# Fitting a minibinder to a plant glutathione S-transferase

A bulky tryptophan on one of the target's helices is the landmark of this site, which also takes in other aromatic side chains and several loops. The target is a glutathione S-transferase from flowering plants, and the binder is a 63-residue minibinder.

Target sequence: MAGEEVILLSVYPSMFSMRVRIALAEKGVKYELKEEDLTNKSLLLLEMNSVHKKVPVLLHNGKPILESLIIVQYIDEVWHDKNPLEPSDPYERAQARFWADFIDKKVPCKISLQWAAKGEELEAAKKEFIEALKVLEGELGDKPYFGGEEFGYVDVALIPFYSWFHAYETCGNFKIGAQCPKFAAWAKRCMQRESVSKSLADPEKVYDFVLILKKYCGVE

Starting binder: GSKLSDEEFEEFREMFKEAAKKFREAAREASENGNSDSMSDLFSAFEELADLYFQFQKALDRR

This is the structural model for those sequences.
Amino acid sequence: MAGEEVILLSVYPSMFSMRVRIALAEKGVKYELKEEDLTNKSLLLLEMNSVHKKVPVLLHNGKPILESLIIVQYIDEVWHDKNPLEPSDPYERAQARFWADFIDKKVPCKISLQWAAKGEELEAAKKEFIEALKVLEGELGDKPYFGGEEFGYVDVALIPFYSWFHAYETCGNFKIGAQCPKFAAWAKRCMQRESVSKSLADPEKVYDFVLILKKYCGVE
Amino acid sequence: GSKLSDEEFEEFREMFKEAAKKFREAAREASENGNSDSMSDLFSAFEELADLYFQFQKALDRR
């Protein structure tokens, strides 16, 4: 009934698109993946997300749902009977949403800054990134997942960035596992889930891209 | 196998160079200001660079 037509507008390297792919896979929802070209965006994308003109966009029976974490909430509500992602308790749900917001404000920008920074700026970006991961590691505590005993909403929000960790560690000359061992163990647990391992970009392909990116950013 | 022309390779290099300039400028602004708009612009520029690279990789692999 709720799964008549599901289309995801996506690009391969988008960590935000990976969130939606994981959520759909956790629910066992069949969908059509439509790859976009951000340098030549389709008329469909421009029409369905006229406000931001960005991926991901979920089309459910022709109706667009925008913003990756809003899309994940929508998926969780529509297909609520399988692998719930958000807690039923309103306080716990508010806390999960707080941590997803923390991730969005701290993680993508710190990863991105590393590719363009040198010297003291690079070291500052590395320090800030590790500090953010330590805060998240504190919230994880002794739980197997941020969702507790079960894989949940915060885990979906965060795990897509793992696809970039090899590149980030190599370019920054540090090891996340040395400074955040519980976080590293958590990532490996998440990767054991088929929904995660099949939805993330290939770390080796991401690393190859970053080598080229650094060349263009570093030669100036 | 088929090959891309020298002109097609040069077009990619110029497009990537321009996207990289946009990314570097966005990174500088984000580092200086750190507000939500400059951080959003930085990540958007990053995604455009990544997508351009992977689109080019697809073109190299086509038959």
């Amino acid at each position: 009934m709720a799964g008549e037509e599901v289309i995801l507008l996506s690009v391969y390297p988008s960590m935000f698109s990976m969130r939606v792919r994981i959520a759909l896979a956790e629910k066992g929802v069949k969908y059509e993946l439509k790859e976009e070209d951000l340098t030549n965006k389709s008329l469909l994308l421009l029409e369905m997300n006229s406000v931001h003109k960005k991926v991901p966009v979920l089309l459910h029976n022709g109706k667009p749902i925008l913003e990756s974490l809003i899309i994940v909430q929508y998926i969780d509500e529509v297909w609520h009977d399988k692998n719930p992602l958000e807690p039923s308790d309103p306080y716990e749900r508010a806390q999960a949403r707080f941590w997803a917001d923390f991730i969005d404000k701290k993680v993508p920008c710190k990863i991105s800054l590393q590719w363009a920074a040198k010297g003291e700026e690079l070291e500052a970006a590395k320090k800030e990134f590790i500090e953010a991961l330590k805060v998240l590691e504190g919230e994880l505590g002794d739980k197997p997942y941020f969702g507790g005993e079960e894989f949940g909403y915060v885990d979906v929000a965060l795990i897509p960035f793992y696809s970039w960790f090899h590149a980030y560690e190599t370019c920054g000359n540090f090891k996340i596992g040395a400074q955040c061992p519980k976080f590293a163990a958590w990532a490996k647990r998440c990767m054991q889930r088929e929904s995660v391992s099949k939805s993330l970009a290939d770390p080796e392909k991401v690393y190859d891209f970053v080598l080229i990116l650094k060349k263009y950013c570093g030669v100036e | 196998g088929s090959k891309l022309s020298d002109e097609e390779f040069e077009e990619f290099r110029e497009m990537f160079k321009e996207a990289a300039k946009k990314f570097r400028e966005a990174a500088r602004e984000a580092s200086e200001n750190g507000n939500s708009d400059s951080m959003s612009d930085l990540f958007s520029a990053f995604e455009e660079l990544a997508d351009l690279y992977f689109q080019f990789q697809k073109a190299l692999d086509r038959r």

Every structure and binding outcome here comes from prediction rather than experiment.

The binder's first helix lies against the target's Trp115 and the stretch from Phe209 to Cys217. Its second helix supplies most of the contacts and reaches the loops around target Pro13 and Leu38. Each round changes the baseline, the best design so far.

## Round 1: F43L+F46Q

Variant F43L+F46Q has much higher predicted affinity than the starting design. Both positions are on the second helix. Binder Phe46 packs against target Trp115, Trp164, Phe209 and Leu213, whereas Gln46 keeps Trp164 and hydrogen-bonds to Ser112 and Trp115. Leu43 holds on to target Pro108 but gives up Met15 and Phe16.

An amide may suit this spot because it satisfies polar groups among the rings, though the credit belongs to the pair. Both changes enter the baseline.

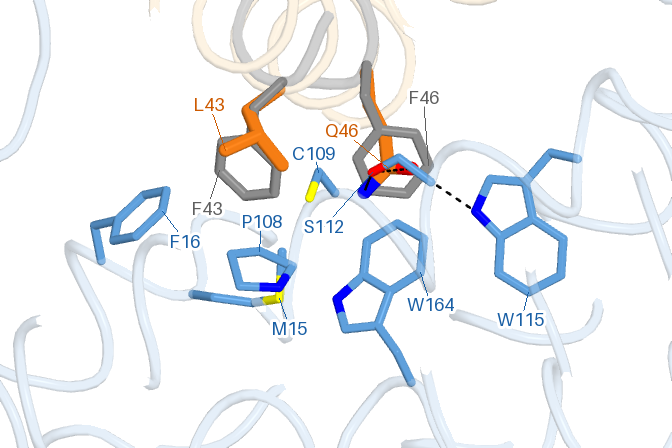
F46Q and F43L near target Pro108, Ser112, Trp115 and Trp164, with old side chains gray, new ones orange and target residues blue. The close-ups each come from a single predicted structure, whose polar contacts are dashed; the text follows the consensus of the predictions, so the two can differ.

## Round 2: E47Q+F54I

E47Q+F54I is predicted to be strongly unfavorable for binding. In the baseline, binder Glu47 hydrogen-bonds to target Ser14, and binder Phe54 fits among target Tyr12, Pro13, Lys205, Val206 and Phe209. The variant yields no reliable bound structure, so the loss of either the charge or the ring could be responsible.

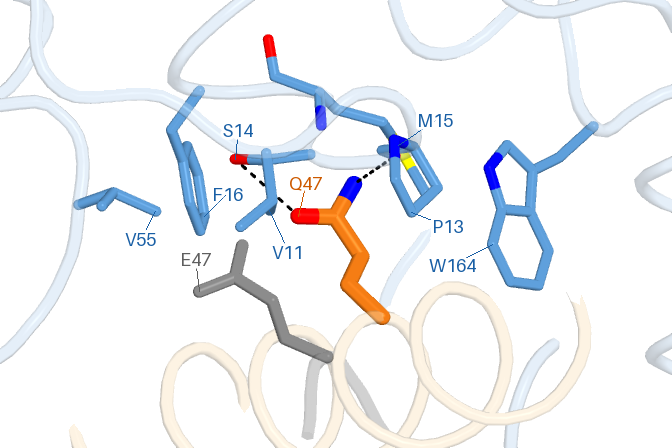
E47Q beside target Pro13, Ser14 and Phe16.

## Round 3: S31D+E47N

With S31D+E47N, binding is expected to weaken sharply. Asp31, on the first helix, puts a negative charge near target Glu121, where serine only grazed the surface. Asn47 seems too short to keep the bond to target Ser14, and binder Ser40 and Ser44 lose their hydrogen bonds to target Lys54. Repulsion and lost bonds may both contribute.

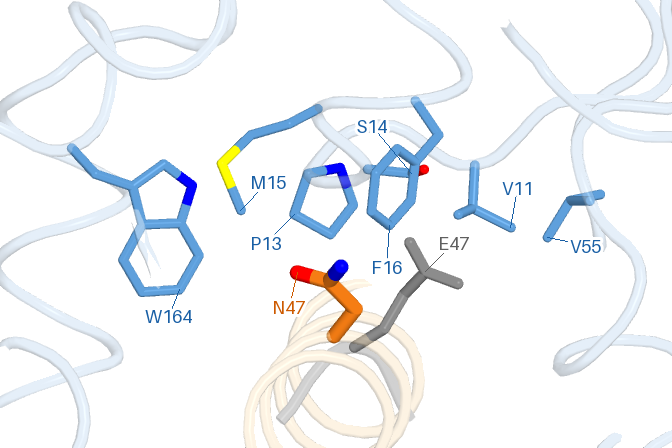
E47N with target Pro13, Ser14 and Phe16.

## Round 4: E48I+A50V

Variant E48I+A50V has lower predicted affinity than the baseline. Binder Glu48 rests on target Leu38, which isoleucine only brushes. Val50 keeps alanine's contacts with target Pro13 and Phe209 and adds Trp164, but binder Phe54 loses Phe209 and Leu49 loses Leu213. The extra bulk may prop the helix away from the target.

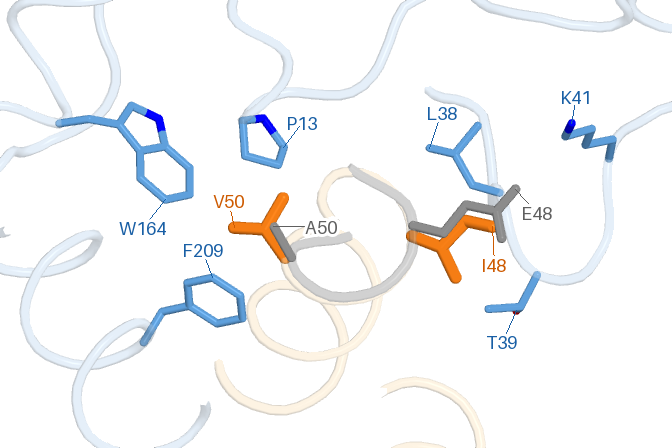
A50V and E48I among target Pro13, Leu38, Trp164 and Phe209.

## Round 5: F16Y+F23I

The model rates F16Y+F23I as highly unfavorable. These first-helix phenylalanines cover the target's hydrophobic surface from Phe209 to Cys217. Tyr16 reaches Leu213 and Cys217 but loses Phe209, Ile212 and Tyr216, while Ile23 retains only Trp115. The binder shifts, and its Gln46 loses the bond to Trp115, suggesting that one or both original rings help seat it.

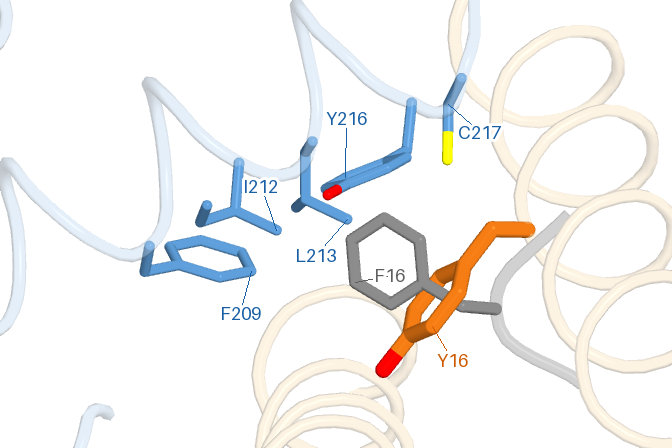
F16Y against target Phe209, Ile212, Leu213, Tyr216 and Cys217.

## Round 6: D51W+F54I

If D51W+F54I is introduced, predicted binding drops steeply. Binder Asp51 touches target Val11 and Leu38 and hydrogen-bonds to the Leu38 backbone. Tryptophan may be too large there, but the model cannot place this variant with confidence, and F54I is also part of the loss in round 2.

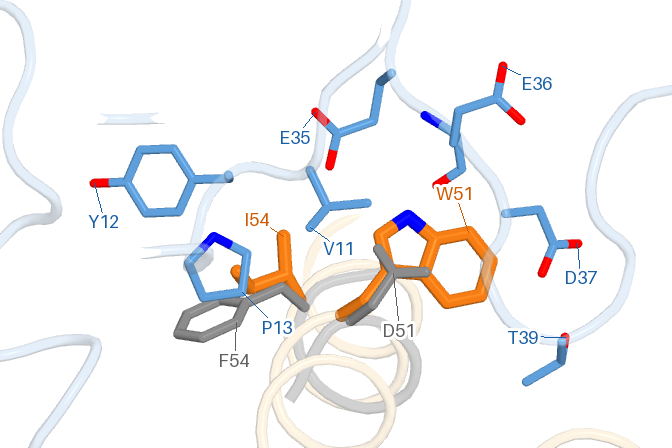
D51W and F54I near target Val11, Tyr12, Pro13 and Asp37.

## Round 7: S31I+M39R

Variant S31I+M39R shows higher computed affinity than the baseline. Ile31 settles against target Leu113 and Glu121, which serine hardly reaches. Arg39, on the second helix, touches target Cys109 just as methionine does. Added nonpolar contact at 31 is the visible difference, although arginine may also help. Both changes are carried forward.

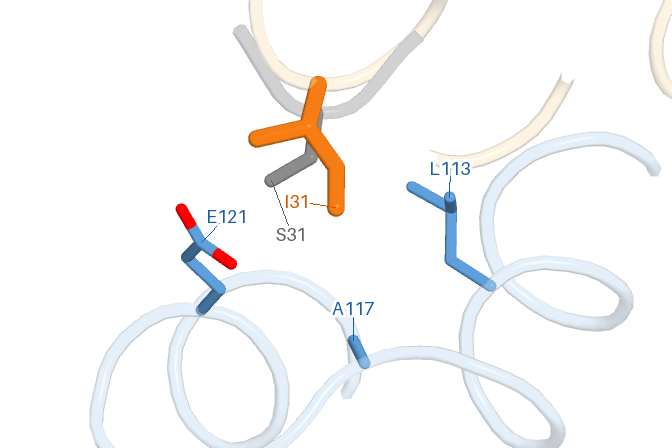
S31I beside target Leu113, Ala117 and Glu121.

## Round 8: E47R+D51E

E47R+D51E is unfavorable for predicted binding. Arg47 trades the hydrogen bond to target Ser14 for one to the His52 backbone. The longer Glu51 reaches target Met48 and His52 but lets go of Leu38. Binder Arg62 gains a salt bridge with target Asp37, which apparently cannot make up for the lost anchors.

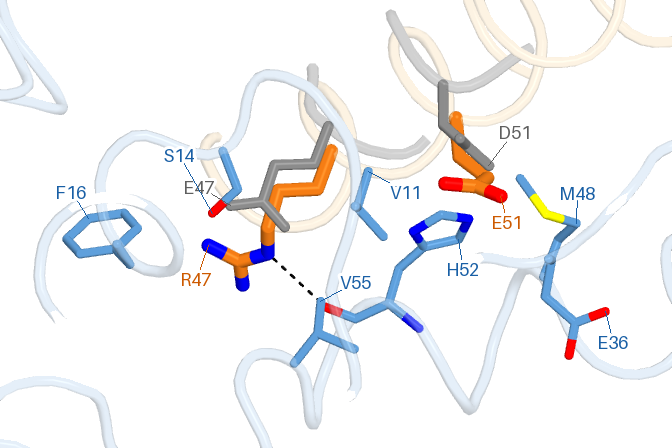
D51E and E47R with target Val11, Ser14, Met48 and His52.

## Round 9: I31V+R39K

With I31V+R39K, binding is expected to stay about the same. Val31 still meets target Leu113 and Glu121, and Lys39 still meets Cys109. Each change preserves its position's chemistry, which probably explains the tolerance. The baseline keeps Ile31 and Arg39.

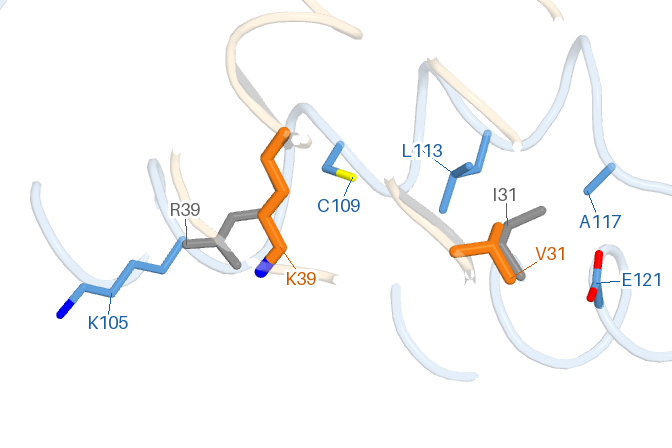
I31V and R39K near target Cys109, Leu113 and Glu121.

## Round 10: E48K+F54L

Variant E48K+F54L has much lower predicted affinity. Lys48 touches target Thr39 in place of Leu38. Leu54 keeps target Tyr12 and Pro13 but loses Lys205 and Phe209. Leucine may lack the reach to span both sides as phenylalanine does, though the charge reversal at 48 could also cost something.

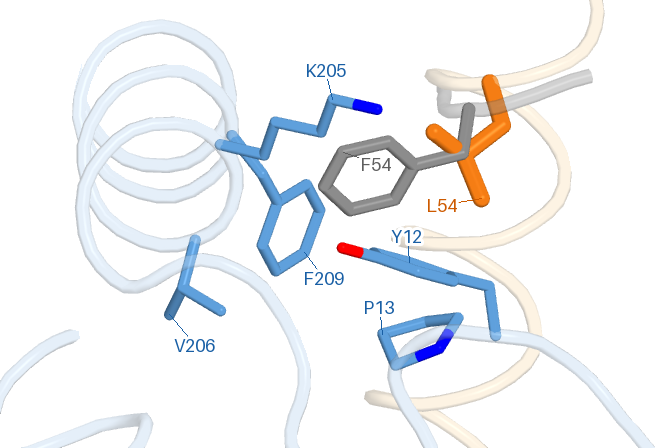
F54L among target Tyr12, Pro13, Lys205 and Phe209.

## Round 11: R39K+E47K

R39K+E47K comes out as strongly unfavorable in the prediction, with no dependable bound structure to inspect. Since Lys39 is tolerated in round 9, suspicion falls on Lys47, which replaces the carboxylate bonded to target Ser14 with a positive charge.

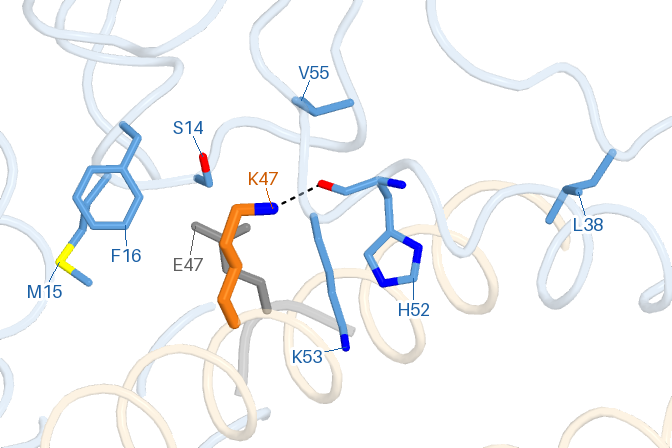
E47K near target Ser14, His52 and Lys53.

## Round 12: D51A+F54N

Introducing D51A+F54N is predicted to weaken binding. Ala51 removes a negative charge near target Asp37 and still touches Val11 and Leu38, but the hydrogen bond to Leu38 is gone. Asn54 bonds to the target's Tyr12 backbone, probably a poor exchange for the ring's broad packing. Binder Phe16 and Phe23 also lose contacts.

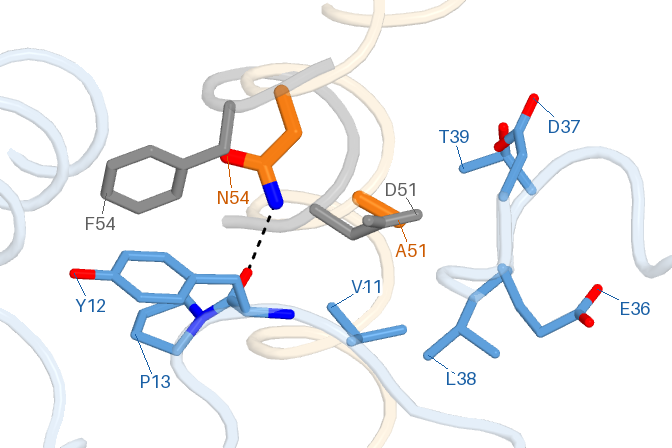
D51A and F54N beside target Val11, Tyr12, Asp37 and Leu38.

## Round 13: R24K+D51S

Variant R24K+D51S has higher modelled affinity than the baseline. Ser51 keeps the hydrogen bond to the target's Leu38 backbone and now rests against Asp37 with no clash of charges. On the first helix, Lys24 stays on target Cys217 but loses arginine's bond to the Tyr216 backbone. Relief of repulsion is the likelier explanation, though neither change is tried alone. Both join the baseline.

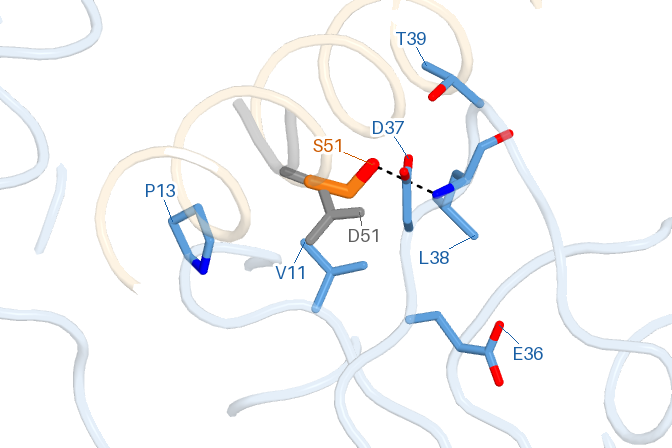
D51S with target Val11, Asp37 and Leu38.

## Round 14: L42F+Q55K

L42F+Q55K has essentially no effect on predicted binding. Phe42 adds target Cys109 and Ala116 to leucine's contacts with Ser112 and Leu113. Lys55 forms a salt bridge with target Asp37 but gives up glutamine's bond to the Glu35 backbone. The contacts leave it unclear why no gain follows, and the baseline stands.

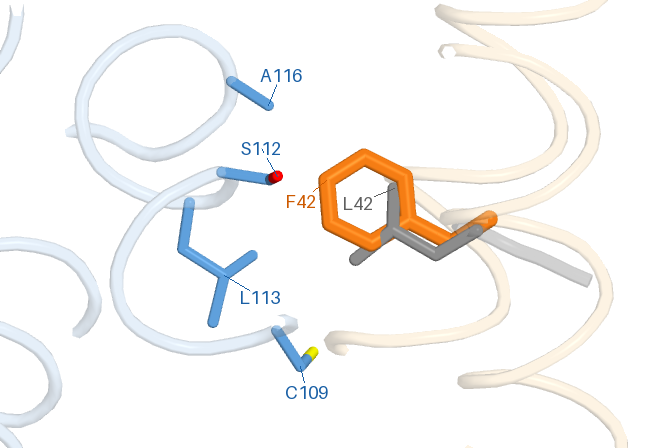
L42F against target Cys109, Ser112, Leu113 and Ala116.

## Round 15: K3H+R13K

If K3H+R13K is introduced, predicted binding stays about level. Binder position 3 lies in a loop with no consistent target contact, and first-helix position 13 only skims target Tyr216 as either arginine or lysine. Neither change is kept.

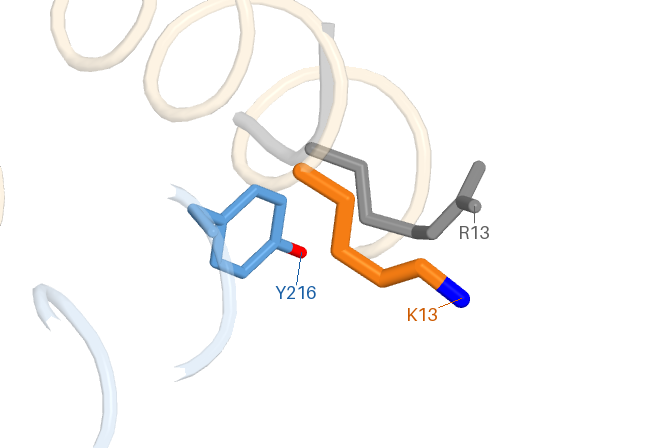
R13K near target Tyr216.

## The final design

The best design is the one from round 13. It carries R24K+S31I+M39R+F43L+F46Q+D51S and is predicted to bind far better than the start, with a confidently modelled interface.

Final binder: GSKLSDEEFEEFREMFKEAAKKFKEAAREAIENGNSDSRSDLLSAQEELASLYFQFQKALDRR

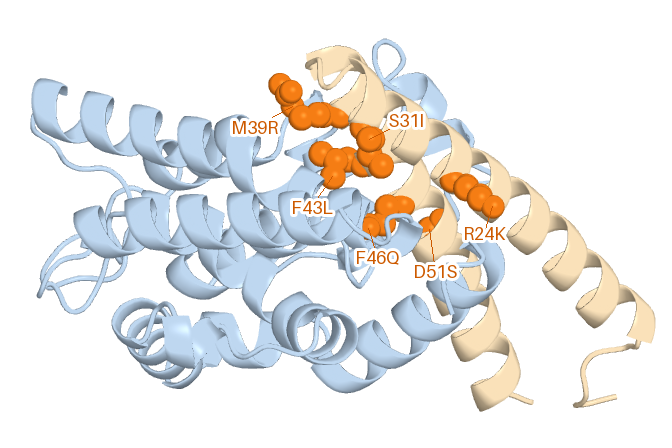
The final complex, with the target pale blue, the binder pale orange and the side chains that differ from the start as orange spheres.

## What this target wants

All changes came in pairs, so preferences at single positions are inferences. The predictions favor phenylalanine at binder positions 16, 23 and 54, covering the target's hydrophobic surface around Trp115, Phe209 and Leu213. A small alanine at 50 appears to let the second helix sit close, and isoleucine or valine at 31 suits target Leu113.

Among the polar contacts, they favor binder Gln46, introduced alongside Leu43, bonding to target Ser112 and Trp115. They also favor Glu47 at target Ser14, Glu48 against Leu38, and a small, neutral hydrogen-bonding residue such as serine at 51. Position 39 accepts arginine or lysine.

The predictions argue against replacing binder Glu47 or Phe54, since every variant that does so fares worse. They also discourage bulk at 50 and 51, and acidic side chains facing target Asp37 or Glu121.